# Editing a minibinder against a Methylophilus adenylyltransferase

The target, a probable nicotinate-nucleotide adenylyltransferase from Methylophilus, or possibly one domain of it: MEVIGIFGGTFNPIHKGHLVLAETVLDTLHCTQIRVIPAAVPPHKETPAVTAQHRAEMVKLAIQDQPKLVLDTCELDRQGPSYTIETLHLLRTRFPDQALCLIMGQDSYAKLPTWHRWLELLNYCHLLVVHRADKEKTLTLHPQHEGKLVDIATAPQAFAAQANGLISFLTQAPPDISSTRIREQLSQNGEMTITDIPPRVWQYIKENRLYQKT

The starting 70-residue minibinder: MDKMLRTILSIMMENYEEELAEAKTKEEKREVHEHYLDVLEELVEWYRKNYGIDEDLEKFYEDFKKEFEQ

The predicted pose of the binder on its target:
Amino acid sequence: MEVIGIFGGTFNPIHKGHLVLAETVLDTLHCTQIRVIPAAVPPHKETPAVTAQHRAEMVKLAIQDQPKLVLDTCELDRQGPSYTIETLHLLRTRFPDQALCLIMGQDSYAKLPTWHRWLELLNYCHLLVVHRADKEKTLTLHPQHEGKLVDIATAPQAFAAQANGLISFLTQAPPDISSTRIREQLSQNGEMTITDIPPRVWQYIKENRLYQKT
Amino acid sequence: MDKMLRTILSIMMENYEEELAEAKTKEEKREVHEHYLDVLEELVEWYRKNYGIDEDLEKFYEDFKKEFEQ
Repeated sequence: MEVIGIFGGTFNPIHKGHLVLAETVLDTLHCTQIRVIPAAVPPHKETPAVTAQHRAEMVKLAIQDQPKLVLDTCELDRQGPSYTIETLHLLRTRFPDQALCLIMGQDSYAKLPTWHRWLELLNYCHLLVVHRADKEKTLTLHPQHEGKLVDIATAPQAFAAQANGLISFLTQAPPDISSTRIREQLSQNGEMTITDIPPRVWQYIKENRLYQKT
Repeated sequence: MDKMLRTILSIMMENYEEELAEAKTKEEKREVHEHYLDVLEELVEWYRKNYGIDEDLEKFYEDFKKEFEQ
């Protein structure tokens, strides 16, 4: 069956590291598409000058040359708290006959028990947990995921063989790029060349004066 | 309480305490507590369905819930 990737994040801003990861997943899982889903951010953790609409526009600009990457604003369009389980339910209704694969980092996977209805995630999708090869953190499988782990390197068709219920770890040596570091560089009034951000996203940031110190 | 439950509760409570310490107002602290109350309730319901009643888990949930109601 078709495999549809689900790539959530704050994307504040989206950067080349996100795009490298997305391309790796497209190639590894043979996804027909990846839904790039900007997260709603709680007001007390948000920088007021960079709205959800700005983050969505930057995602749109970053992915426009890759037709398999699709902006999906469903988490921004919902009222009230936005939970991943609700996104998965919506996407399963939209894609009833496809495999869905939720892409997350190892830090998010470690905190998965803090997510609303996290024990139900595998009822809607597979999990692809991205592990950074340059970190010493142990990537520990949660006990209730015992027996659901597969090695995509030796079984690349496993996620396509069923709609949900499997987990795989993807080891990656990603570029050393983070949105936090980018925001720090921009707040220091850098007219510096920002090579870690796609050119269209960088132009959008400049035109809208985003991430500048007030 | 079995190892699975202790592991999950440890993760939940460590993150609860971190988020509570980051909260700056009474309203933010209430929101953090309400989130973890919901998540803990979901764990209790899931455990009952799959394994039955664990008395230590039930007491932990009731104690956590009372903290919020006061």

The site centred on the target's helical and loop residues from Lys111 to Leu119, with Gln144 nearby. Binder helix 1 lay against Lys111, Pro113, Thr114, Trp118 and Gln144, while helix 2 met Thr114, His116, Arg117 and Leu119. Throughout, residues numbered above 100 are the target's, and the rest are the binder's. All structures and outcomes here were computed, and none was measured.

## Phenylalanine in place of Val39

The first mutant enlarged Val39, which rested against Thr114 and His116 from helix 2. It was predicted to bind far worse than the starting design. No reliable pose emerged, perhaps because the ring needed more room than this surface offered.

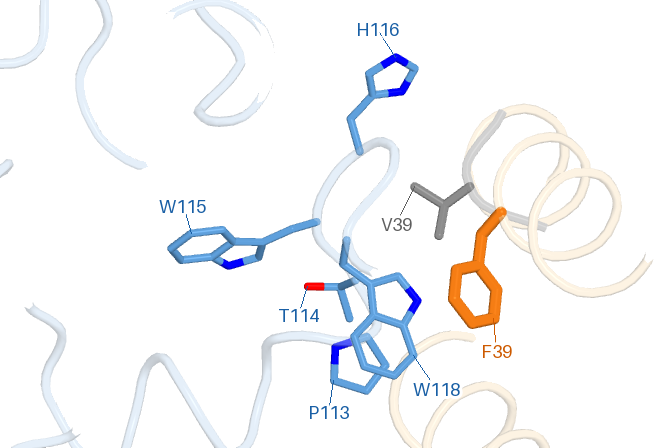
Phenylalanine (orange) in place of Val39 (gray), with target residues Pro113 to His116 and Trp118 in blue. The close-ups each come from a single predicted structure, whose polar contacts are dashed; a bond that most other predictions lack is treated as absent in the text.

## Glutamate in place of Trp46, leucine in place of Glu67

Trp46 touched Leu119, while Glu67, on helix 3, had no steady target contact. The modelled interaction got much weaker, and the binder's placement became uncertain. A charge beside hydrophobic Leu119 was a plausible cause, though neither edit was tested alone.

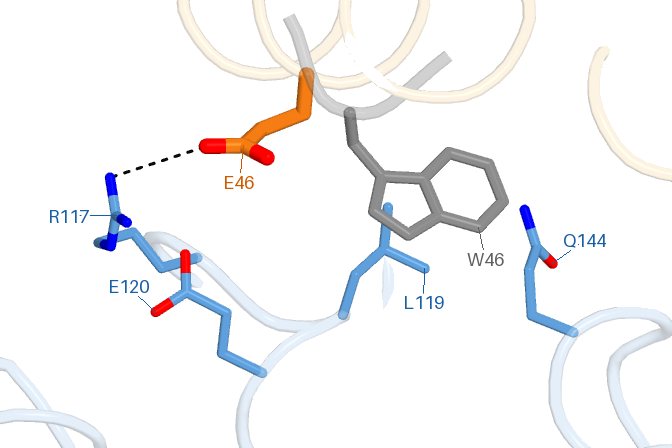
Glutamate in place of Trp46, with target Arg117, Leu119, Glu120 and Gln144.

## Proline in place of Asp38

Asp38 lay against His116. Predicted binding fell sharply, leaving no trustworthy pose. Proline lacks the backbone amide hydrogen that helices use for hydrogen bonding, so it probably disturbed helix 2.

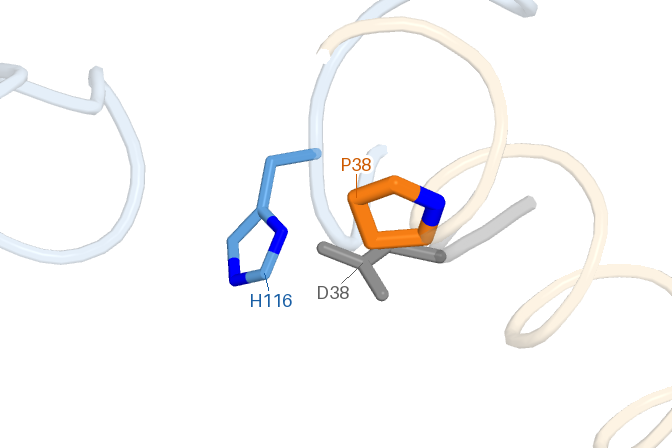
Proline in place of Asp38, with target His116.

## Glycine in place of Ile11

This edit removed a helix 1 side chain that leaned on Pro113. The mutant was predicted to bind far worse and could not be placed reliably. Glycine likely gave up nonpolar contact with the proline ring while also loosening the helix.

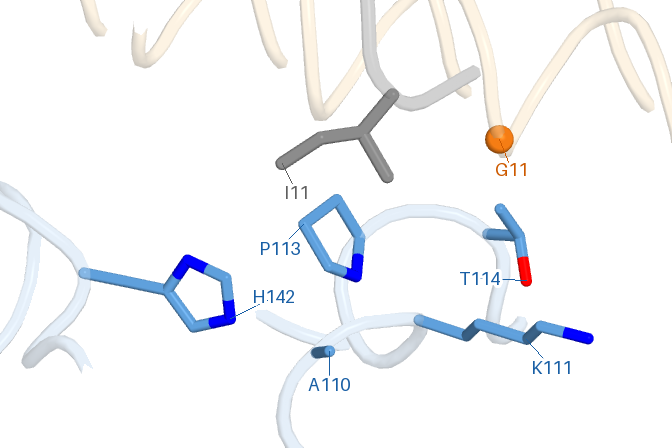
Glycine in place of Ile11, with target Ala110, Lys111, Pro113, Thr114 and His142.

## Threonine in place of His35, serine in place of Val39

His35 hydrogen-bonded to His116 and the Thr114 backbone, and Val39 touched both residues. A much weaker modelled interaction followed, with no dependable arrangement. The two small polar replacements may have left this patch poorly covered.

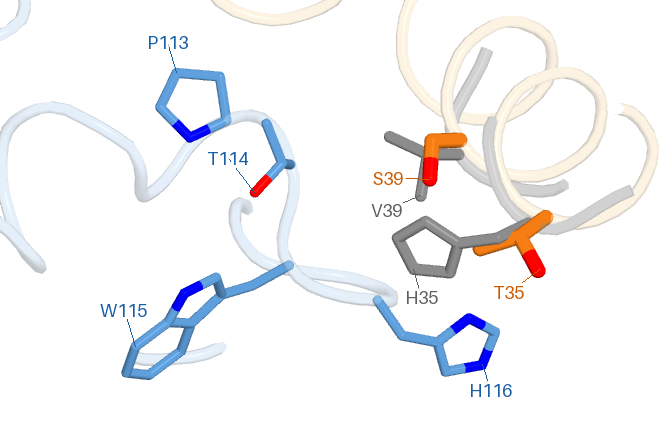
Threonine in place of His35 and serine in place of Val39, with target Pro113 to His116.

## Leucine in place of Ile8, lysine in place of Ile11

Ile8 met Trp118, and Ile11 met Pro113. This mutant was predicted to bind far worse, and its pose was unresolved. Lysine's charge may have suited the nonpolar patch poorly, or leucine's different branching may have spoiled the fit.

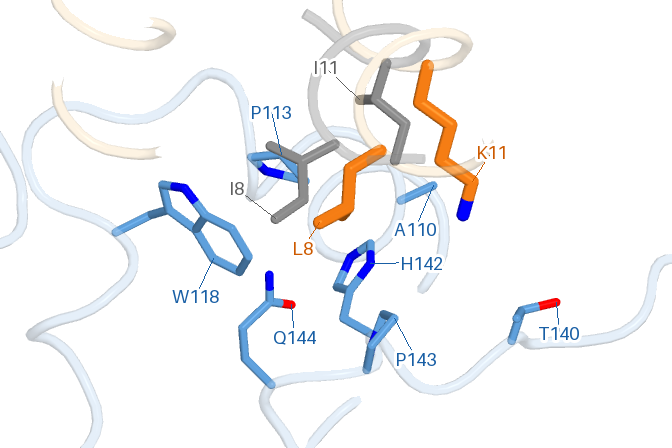
Leucine in place of Ile8 and lysine in place of Ile11, with target residues including Pro113 and Trp118.

## Threonine in place of Tyr36

Tyr36 rested on Thr114. Predicted binding was essentially unchanged, and the edit was not kept. Threonine made no steady target contact, Ile8 lost Trp118, and His35 lost His116. Meanwhile, Glu18 formed a salt bridge with Lys111 and Trp46 reached Gln144, which may have offset those losses.

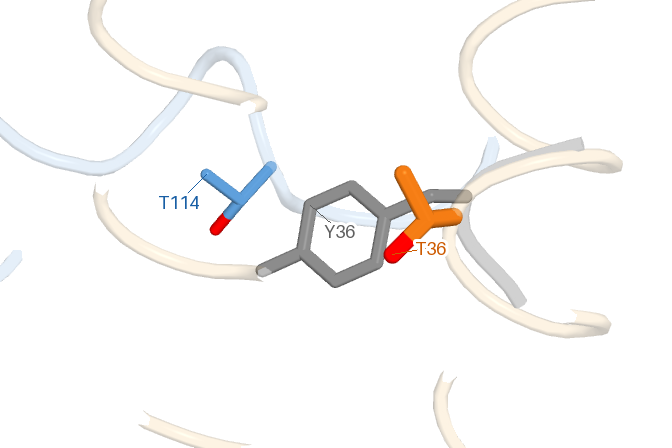
Threonine in place of Tyr36, with target Thr114.

## Glutamine in place of Val39

Here a longer, polar side chain replaced the valine against Thr114 and His116. The modelled interaction weakened greatly, and no convincing pose was found. Together with the phenylalanine mutant, this suggested a snug space suited to a compact nonpolar residue.

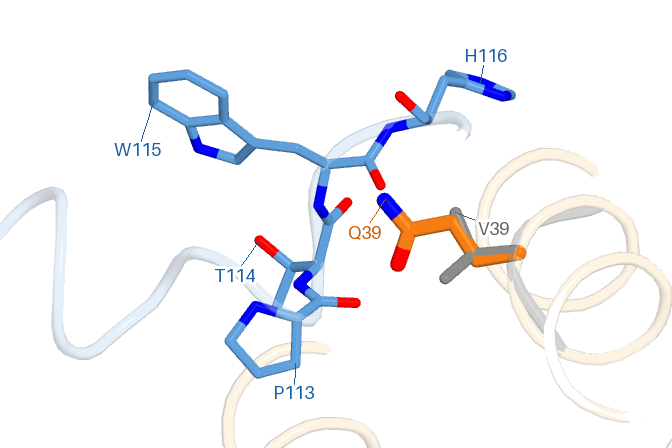
Glutamine in place of Val39, laid onto the earlier design's pose, with target Pro113 to His116.

## Histidine in place of Ile8, threonine in place of Asp38

Ile8 contacted Trp118, and Asp38 contacted His116. The mutant was predicted to bind far worse, with its position in doubt. Histidine's polarity beside Trp118 or threonine's modest helix preference could have been responsible.

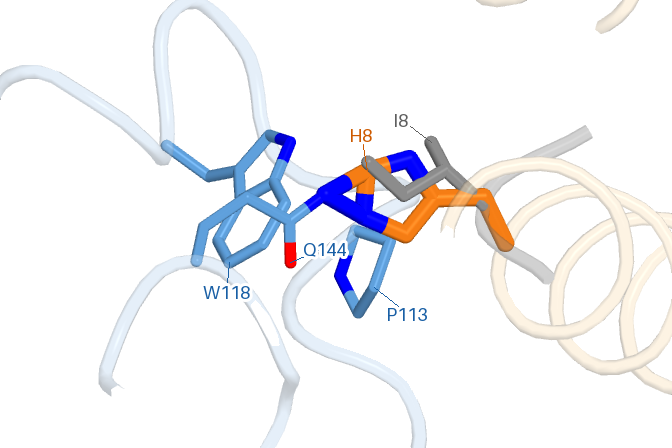
Histidine in place of Ile8, with target Pro113, Trp118 and Gln144.

## Glycine in place of Met4, asparagine in place of Ser10

On helix 1, Met4 lay against Gln144, while Ser10 had no steady target partner. This mutant was predicted to bind better than the start, and both edits were carried forward. Gly4 only grazed Pro143 and Gln144, Asn10 made no lasting contact, and Ile8 gained Pro113. Removing methionine's bulk may have let the helix settle closer, although the two edits were not separated.

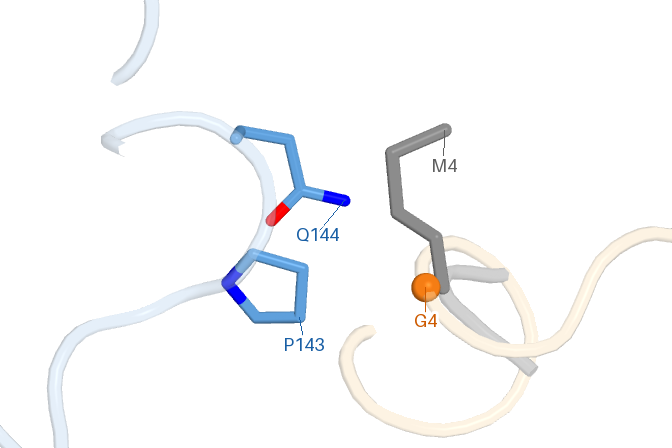
Glycine in place of Met4, with target Pro143 and Gln144.

## Tyrosine in place of Trp46

This edit exchanged the aromatic ring facing Leu119. The modelled interaction got stronger, making this the best design so far. Tyr46 retained Leu119 and added Glu120, while Val39 gained Trp115. Unlike the glutamate tried earlier, tyrosine preserved a ring against the leucine, and its polar tip probably suited the neighbourhood of Glu120.

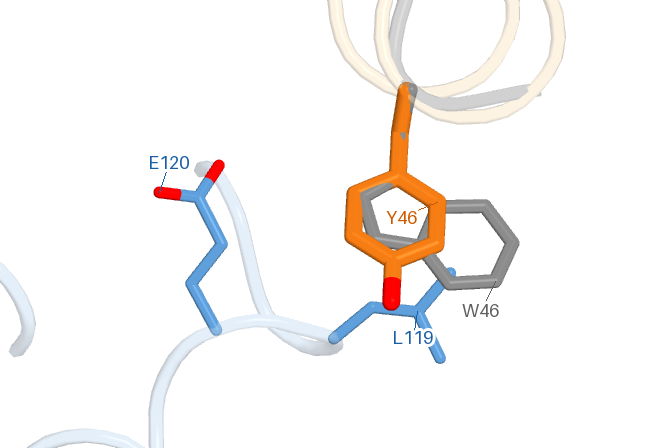
Tyrosine in place of Trp46, with target Leu119 and Glu120.

## Arginine in place of Asp38, isoleucine in place of Val39

Asp38 now only brushed His116, while Val39 touched Thr114, Trp115 and His116. The mutant was predicted to bind far worse than the best design so far and was set aside. Arg38 found no steady partner, Ile39 kept only Thr114, His35 lost His116, and Tyr46 lost Glu120. Added bulk or the reversed charge may have shifted helix 2 away from the target's loop.

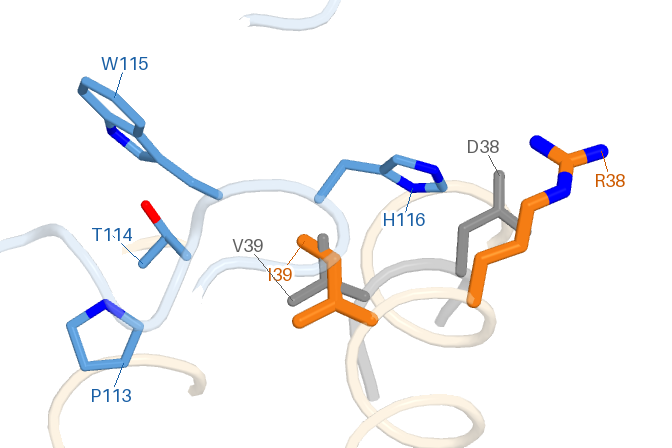
Arginine in place of Asp38 and isoleucine in place of Val39, with target Pro113 to His116.

## Isoleucine in place of both Thr7 and Met12

Thr7 had no consistent target contact, and Met12 sat against Pro113. Predicted binding improved, and both edits joined the best design so far. Ile7 skimmed Pro143, and Ile12 kept Pro113. Elsewhere, Ile8 gained His142 and Asp38 settled against His116, although Val39 lost Trp115 and His116. The pair plausibly gave helix 1 a better-fitting hydrophobic face, but neither edit could be credited alone.

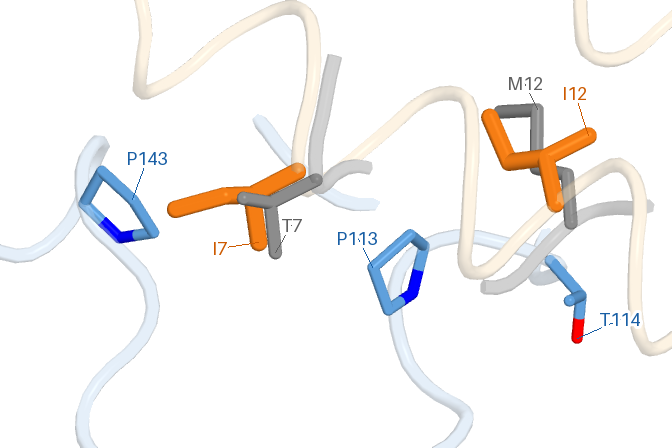
Isoleucine in place of Thr7 and Met12, with target Pro113, Thr114 and Pro143.

## Glutamine in place of Gly4, lysine in place of Tyr36

Gly4 lay just within reach of Pro143 and Gln144, and Tyr36 touched Thr114. The modelled interaction became far weaker, with no credible pose, and neither edit was kept. Renewed bulk at position 4 may have crowded the target's loop. Since threonine had been tolerated at 36, any harm there more likely came from introducing lysine than from losing the ring.

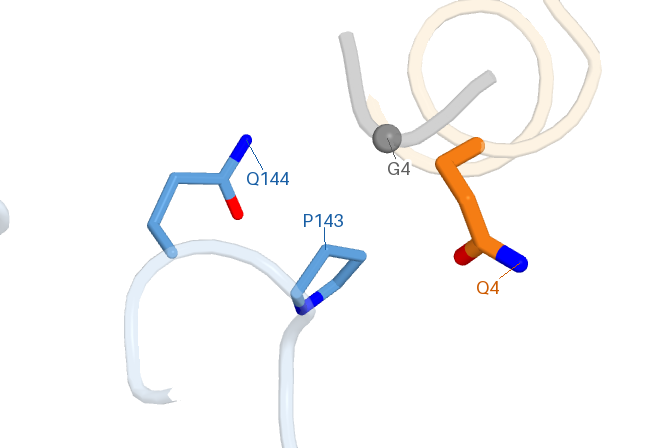
Glutamine in place of Gly4, with target Pro143 and Gln144.

## Phenylalanine in place of Ile8, leucine in place of Ile12

Ile8 was by now nestled among Pro113, Trp118, His142 and Gln144, and Ile12 touched Pro113. The mutant was predicted to bind far worse, could not be positioned with confidence, and was dropped. Position 12 had accommodated both methionine and isoleucine, so crowding by the ring at 8 seemed the likelier cause, though this was unproven.

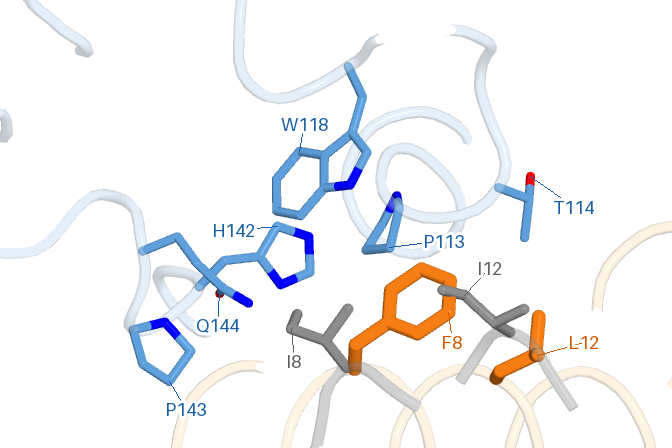
Phenylalanine in place of Ile8 and leucine in place of Ile12, with target residues including Pro113, Trp118 and His142.

## Histidine in place of Glu42

Glu42 lay against His116 and Arg117, hydrogen-bonding to the former and to the latter's backbone. The modelled interaction grew stronger, and the edit was kept. His42 rested against Arg117, Leu119 and Glu120 and hydrogen-bonded to the Leu119 backbone. His35 lost His116, Asp38 traded its packing against His116 for a hydrogen bond, and Ile8 gained Pro143. Histidine probably helped by combining a flat ring with hydrogen bonding, while removing a negative charge near Glu120.

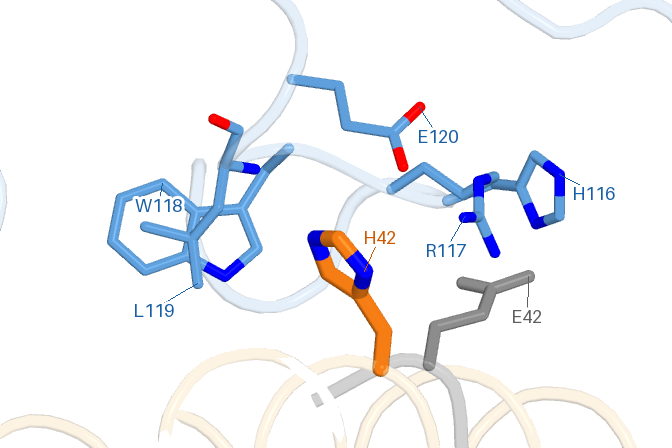
Histidine in place of Glu42, with target His116 to Glu120.

## The final design and what the predictions favored

The best design overall: MDKGLRIILNIIMENYEEELAEAKTKEEKREVHEHYLDVLEHLVEYYRKNYGIDEDLEKFYEDFKKEFEQ

It carried Gly4, Ile7, Asn10, Ile12, His42 and Tyr46 and was predicted to bind far better than the start. Its confidently modelled interface also included a hydrogen bond from Tyr47 to Gln144.

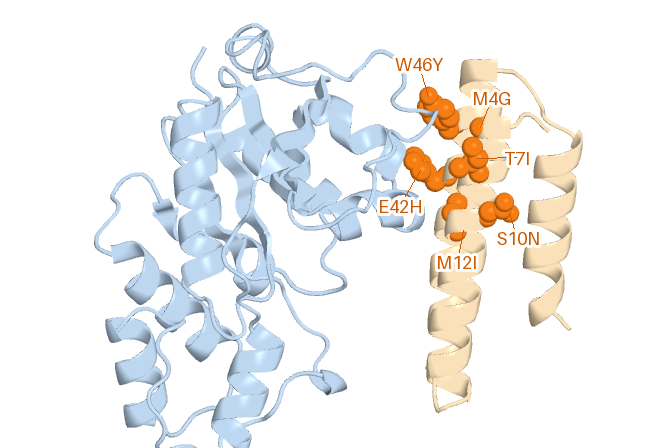
The final complex, with the target pale blue, the binder pale orange, and side chains that differ from the start as orange spheres.

On binder helix 1, the predictions favored isoleucines at 8, 11 and 12 around the target's Pro113, with Ile8 also reaching Trp118 and the His142 to Gln144 loop. Minimal bulk at 4 appeared useful, although that evidence came from paired edits.

On helix 2, they favored compact valine at 39 against Thr114, histidine at 42 and tyrosine at 46 against Leu119, and hydrogen-bonding side chains at 35 and 38 for Thr114 and His116. The ring at 36 appeared dispensable.

Single edits argued against proline at 38, glycine at 11, and phenylalanine or glutamine at 39. Paired edits suggested, less certainly, avoiding rings at 8, positive charges at 11, 36 and 38, and a negative charge at 46.